Client: What surface does this nanobody cover on its target, a MerR family transcriptional regulator from Deinococcus?

The target is: MDYSIDDVTRITGFSKHTLRYYERAGLLDPVDRNPSGHRRYTEMDIGRLTFLGKLRTTGMGIQDMRLYIELLRQGDHTRVDRLMMLENHHQQVLQQIAALQDALKAIEYKIDLYRKTSN

The starting nanobody is: QVKLEESGGGLVQAGGSLRLSCAASGSTFSKYVMGWFRQAPGKEREFVADIDDDGSDTYYADSVKGRFTIYRDNYKNTVYLQMNSLKPEDTAVYYCNAFEVFGQPDYWGQGTQVTVSS

Computed backbone of the complex, before any changes:
């Protein structure tokens, strides 16, 4: 199944302008065109947008996301480099989770304190 | 929500220069990719330039490369478009745009007119 840019905007919620930025910035792979010259996106393209969105929302910078995609384009010989990038990001995400869990414990203590003093 | 306000448009002779400004208010400016688009009468809105959220990379339409420079000041919540060596074909309404990478829908300003006379 392939998708038009209009289909992708409906599926992802990104505007056409935003999708064109992702292409210019190297965050999307070059897309195939049909015989009429219109861009055609694949399920893999949508999956990559979804994955990059998760990397971004967990704190990966735009420059690192661009490097990851460039390495992916170069093929299997960069697999170790890509793994190292994702392992580093995995550790950063674990640190975020730990910080949130620590904050949650402090919030729970305050809630418990206020509940005990409300009556 | 971000509100964008362009300024600095006007009438200029061919070969002249203008600097457009776009002031942002609302949410945190430093998380947005900022850009400029333009629309001449009877034409579709076209891309002019973008700048990444931290200012590290810029992108330009071929028609403006070497003549226009986009830059930002995250302390002033403002993006600029320095337009040099202006040509009559640069005449358009210029629009500021903001979006967060893999985030919220983009925001647009109301536009500022640039007119380049022969």

Consultant: A mostly helical surface, where target F14, Y22, L52 and M65 form a hydrophobic patch, accompanied by Y21 and the positively charged R24, R56 and R66. All structures here are computer models, and all binding effects are predicted from them rather than measured.

Client: Binder D52 hydrogen-bonds to target Y21 and forms a salt bridge with R66, while binder N97 hydrogen-bonds to target H17. Is the D52R+N97F mutant worth pursuing for binding?

Consultant: No, it is predicted to bind worse, and no reliable pose emerges. The new arginine may repel target R66, though either substitution could be responsible.

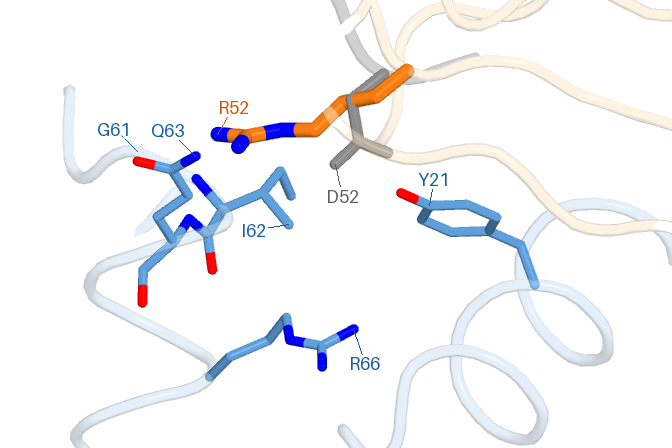
D52R near target Y21 and R66, with the old side chain gray, the new one orange and target residues blue. In every panel, a dashed line is a polar contact in that particular model; a bond that most other predictions lack is treated as absent in the text.

Client: Binder D57 hydrogen-bonds to target Q63 and pairs with R66. Does D57E+N97Q, which also changes the partner of target H17, improve recognition?

Consultant: Yes, predicted recognition improves, making this the parent sequence, on which further substitutions are built. E57 rests against target R66, and Q97 only grazes target H17 and T18. The benefit may be indirect: binder Q104 and D106 gain hydrogen bonds to the target's T12 backbone and T18, respectively.

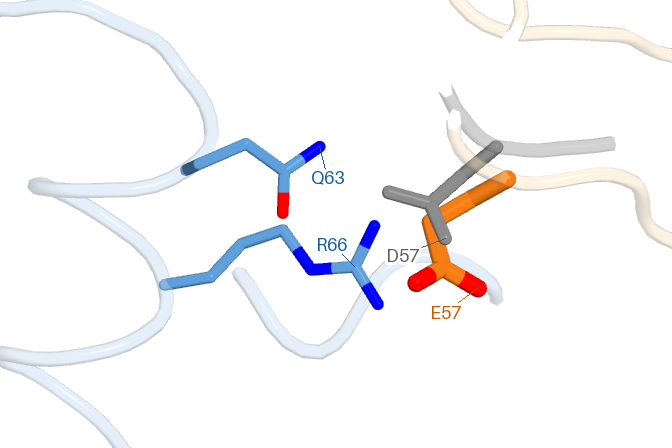
D57E beside target Q63 and R66.

Client: Binder D53 in CDR2 pairs with target R56, and V101 in CDR3 touches target I62. Is D53E+V101I a gain, a loss or neutral for binding?

Consultant: Neutral, as modelled, so neither is kept. E53 moves to target I62 and R66, I101 meets target Y21 and R66, and binder E100 takes over target R56. Polar bonds lost by binder D52 and S56 may offset these additions.

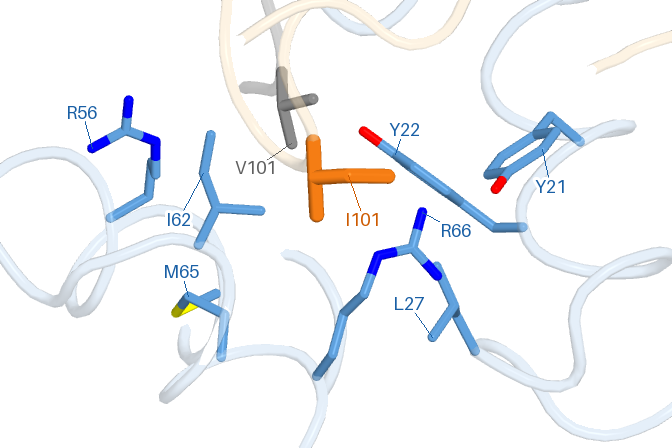
V101I among target Y21, I62 and R66.

Client: In CDR3, Q104 contacts target T12 and G13, and D106 hydrogen-bonds to target S15 and T18. Is Q104R+D106E worth pursuing?

Consultant: Not for binding, which is predicted to be unchanged. The longer side chains keep the same hydrogen-bond partners and apparently add nothing. The parent sequence stays.

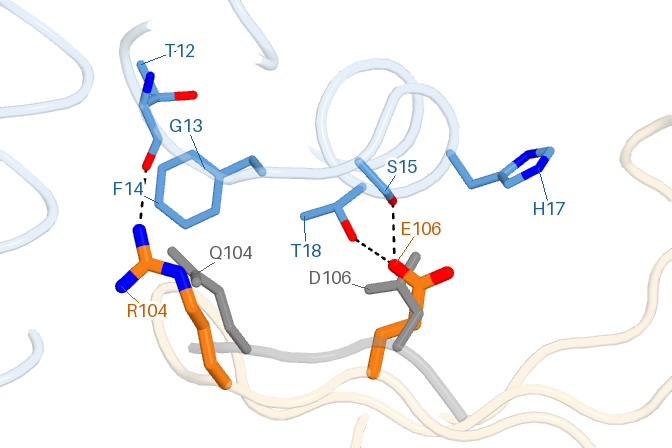
Q104R+D106E near target T12, S15 and T18.

Client: Binder G103 just brushes target F14. Does G103S+D106E, again altering the partner of target S15 and T18, improve recognition?

Consultant: No, computed recognition is unaffected, and the mutant is set aside. Both positions keep much the same contacts, which probably explains it.

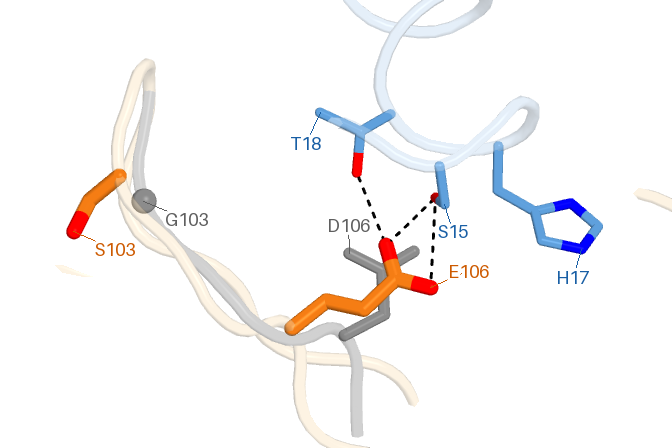
G103S+D106E with target S15, H17 and T18.

Client: K31 in CDR1 has no steady partner, while binder D53 has its salt bridge to target R56. How would you label K31T+D53E?

Consultant: Neutral in the prediction, so it is not kept. T31 finds no partner either. E53 again turns to target I62 and R66 while binder D52 loses its bonds, suggesting an exchange of contacts with no net benefit.

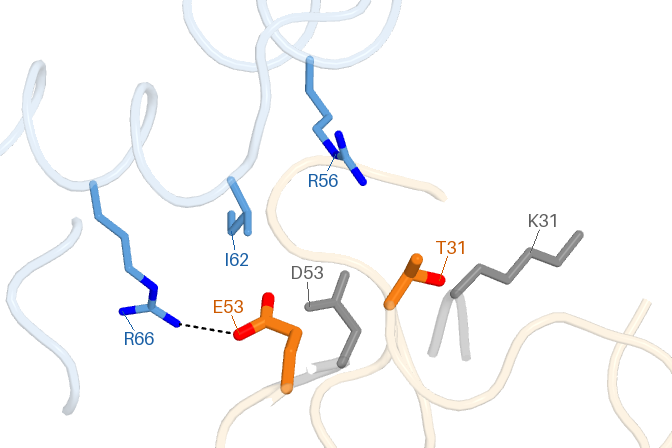
K31T+D53E with target R56, I62 and R66.

Client: Binder D50 pairs with target R24 and touches Y21, and binder F99 lies against target T18 and Y21. Is D50R+F99Y worth pursuing?

Consultant: No, it is predicted to bind far worse, with no dependable pose. Arginine facing target R24 plausibly turns attraction into repulsion, but the tyrosine's added hydroxyl may also matter.

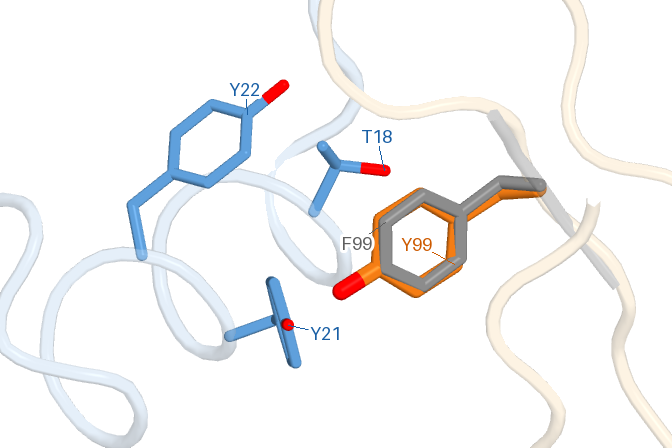
F99Y laid onto the parent sequence's pose, near target T18, Y21 and Y22.

Client: Binder D52 bonds to target Y21 and R66, whereas binder D54 hardly reaches target Q63. Does D52Y+D54T improve recognition?

Consultant: No, predicted recognition worsens sharply, and the nanobody cannot be placed with confidence. Tyrosine removes a charge and may crowd the site, though D54T could contribute.

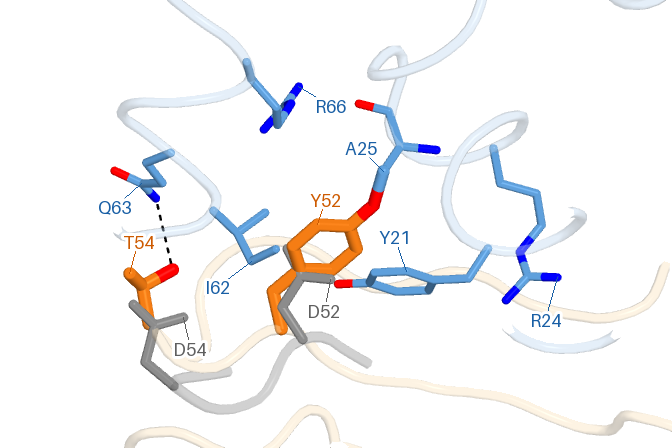
D52Y+D54T near target Y21, Q63 and R66.

Client: Binder Y59 covers target Y21, R24 and A25 and hydrogen-bonds to R66, while binder V101 touches target I62. Is Y59I+V101T a gain, a loss or neutral?

Consultant: A large predicted loss, without a trustworthy pose. Removing an aromatic ring and making a hydrophobic contact polar could both weaken packing.

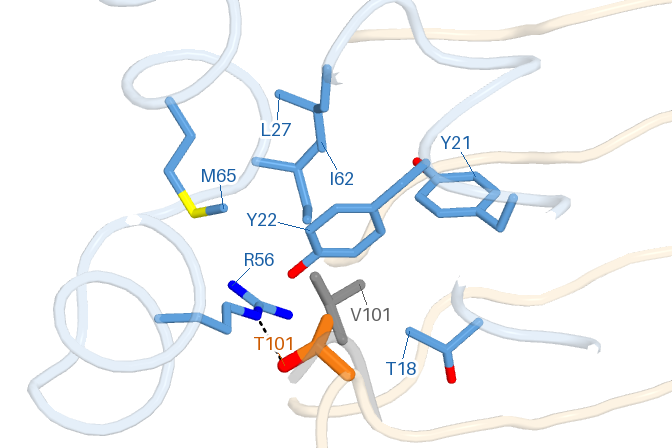
V101T among target Y21, Y22 and I62.

Client: Binder F102 nestles among target F14, Y22, L49, L52, G53, R56 and M65, with a backbone hydrogen bond to Y22. Is Y59H+F102N, which also changes the ring over target Y21, worth pursuing?

Consultant: No, it is expected to bind worse. H59 keeps only target R24 and A25, and N102 touches just target R56 and T57. Binder Q104 also loses its contacts. A small polar amide probably suits the hydrophobic patch poorly, although the two substitutions are not separated.

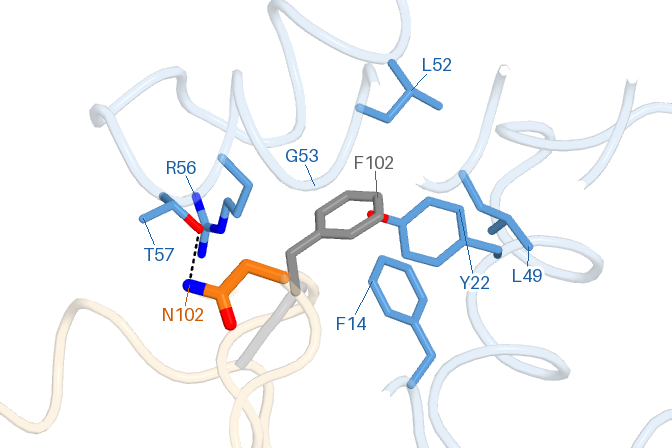
F102N near target F14, Y22, R56 and T57.

Client: Binder S56 hydrogen-bonds to target Q63, and binder F99 rests on target T18 and Y21. Does S56D+F99L improve recognition?

Consultant: No, modelled recognition worsens. D56 keeps the bond to target Q63, and L99 touches target H17 and Y21. Binder D52 loses its bonds and V101 shifts from target I62 to R56, so the pair may unsettle neighbouring contacts.

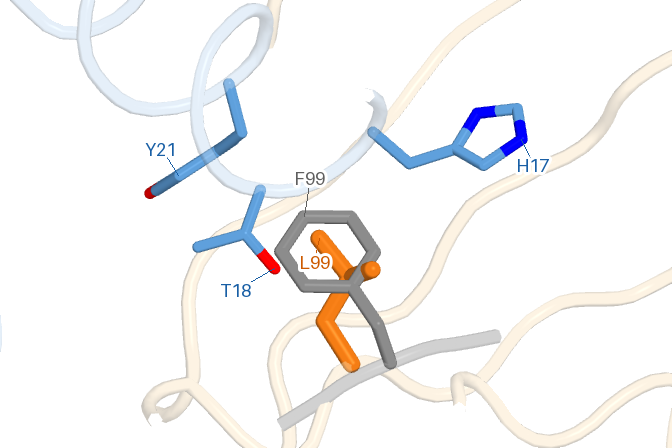
F99L beside target H17, T18 and Y21.

Client: Binder D53 pairs with target R56, and binder Y59 spans target Y21, R24 and A25. What label does D53Y+Y59W get?

Consultant: A large loss in predicted binding. The pose is too uncertain to read contacts from, so the missing acid and the extra bulk both remain possible causes.

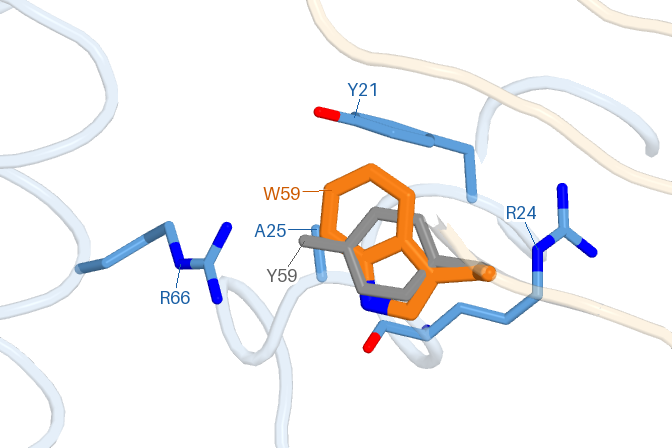
Y59W laid onto the parent sequence's pose, near target Y21, R24 and A25.

Client: The parent sequence still has D53 on target R56 and G103 grazing target F14. Is D53E+G103S worth pursuing?

Consultant: Yes, it is predicted to bind better and becomes the parent sequence. E53 pairs with target R66, and S103 lightly brushes target F14 and Y22. Binder E100 gains a salt bridge to target R56 and binder F102 reaches target I69, while binder D52, S56 and Y59 lose polar contacts. Both substitutions also appear in neutral mutants, so they may work together, though the contacts do not show how.

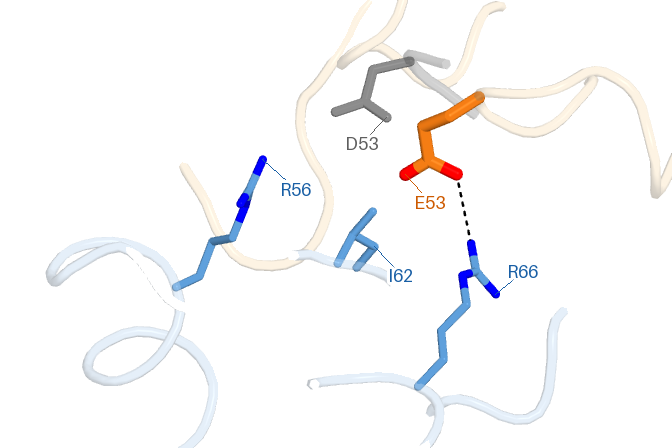
D53E near target R56, I62 and R66.

Client: Binder F102 now contacts target F14, Y22, L27, L52, R56, M65 and I69. Does F102L alone improve recognition?

Consultant: No, predicted recognition worsens. Leucine keeps the backbone hydrogen bond and most neighbours but misses target I69, and binder F47 and Y59 lose packing elsewhere. As with asparagine, the likely lesson is that the larger hydrophobic ring fills this patch better.

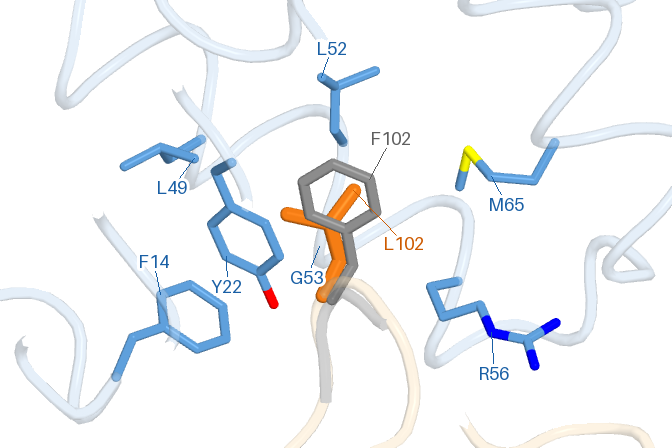
F102L among target F14, Y22, L52 and M65.

Client: Binder D52 now only skims target Y21 and R66, as binder S103 does target F14 and Y22. Is D52Y+S103G a gain, a loss or neutral?

Consultant: A large computed loss, with no reliable placement. Restoring glycine may cost something, but every mutant replacing D52 with a bulky residue fares worse, hinting that size or charge matters there even when contact is light.

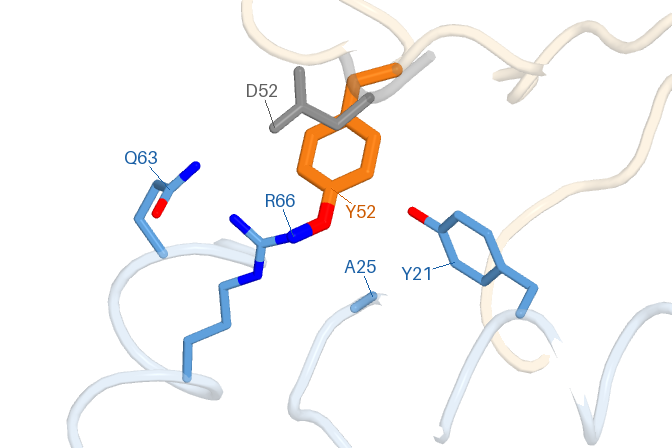
D52Y near target Y21, A25 and R66.

Client: V33 in CDR1 sits against target Y21, and binder S103 lies at the edge of target F14 and Y22. Is V33M+S103W worth pursuing?

Consultant: No, it is expected to bind far worse, and no convincing pose is found. Both side chains grow, so crowding at either site is plausible.

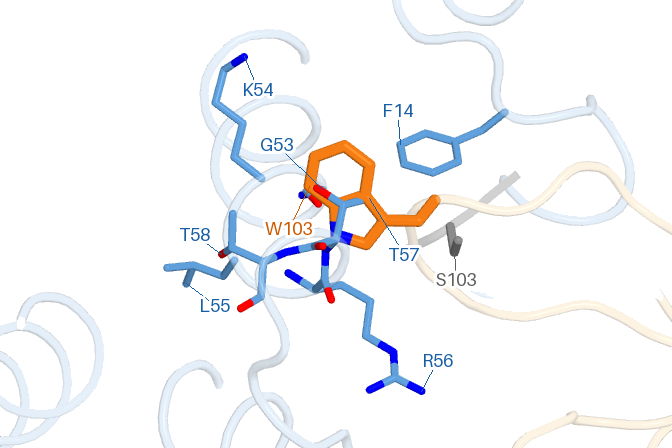
S103W laid onto the parent sequence's pose, near target F14, G53 and R56.

Client: Binder V101 touches target I62. Does V101I alone improve recognition?

Consultant: Yes, predicted recognition improves, and the substitution is kept. I101 holds target I62 and also reaches Y22 and R66, so its extra carbon probably fills spare room. The neutral D53E+V101I mutant differs from this one only in having G103, which suggests that serine supports the arrangement.

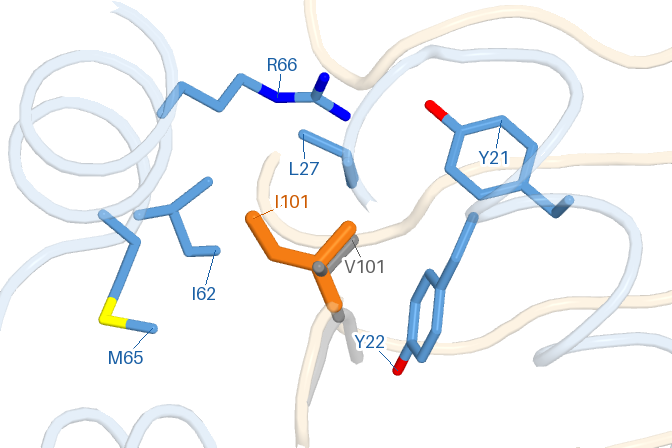
V101I among target Y22, I62 and R66.

Client: Which design is best overall?

Consultant: The one carrying D53E+D57E+N97Q+V101I+G103S. It is predicted to bind far better than the start, with moderate confidence in its modelled interface.

Its sequence is: QVKLEESGGGLVQAGGSLRLSCAASGSTFSKYVMGWFRQAPGKEREFVADIDEDGSETYYADSVKGRFTIYRDNYKNTVYLQMNSLKPEDTAVYYCQAFEIFSQPDYWGQGTQVTVSS

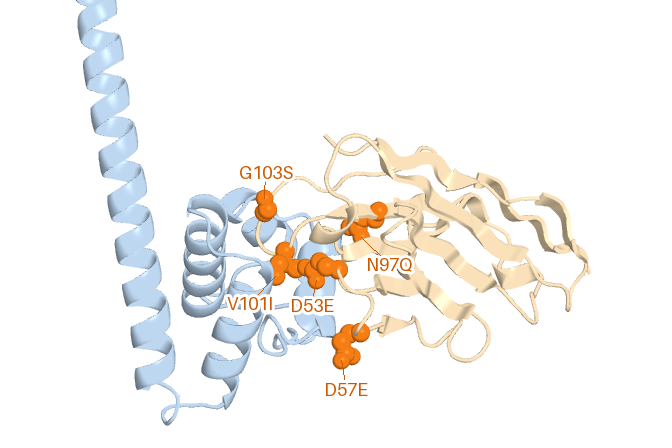
The whole final complex, with the target pale blue, the binder pale orange and side chains that differ from the start as orange spheres.

Client: What does this target want from a binder?

Consultant: The predictions favor a hydrophobic CDR3 tip. Binder F102 fills the patch around target F14, Y22, L52 and M65, with binder I101 against target Y22 and I62. Single substitutions support both choices. Binder V33, Y59 and F99 pack around target Y21, though the evidence for keeping them comes from paired substitutions.

They also favor acids facing the target's arginines: binder D50 for R24, D52 and E53 for R66, and E100 for R56. Binder Q104 and D106 supply hydrogen bonds to target T12, S15 and T18, and these positions tolerate longer polar side chains. A small serine suits binder position 103 alongside E53.

The predictions argue against shrinking binder F102 and, less certainly, against arginine at 50 or 52, added bulk at 33, 52 or 103 on the scale of the larger residues tried, and replacing the rings at 59 and 99.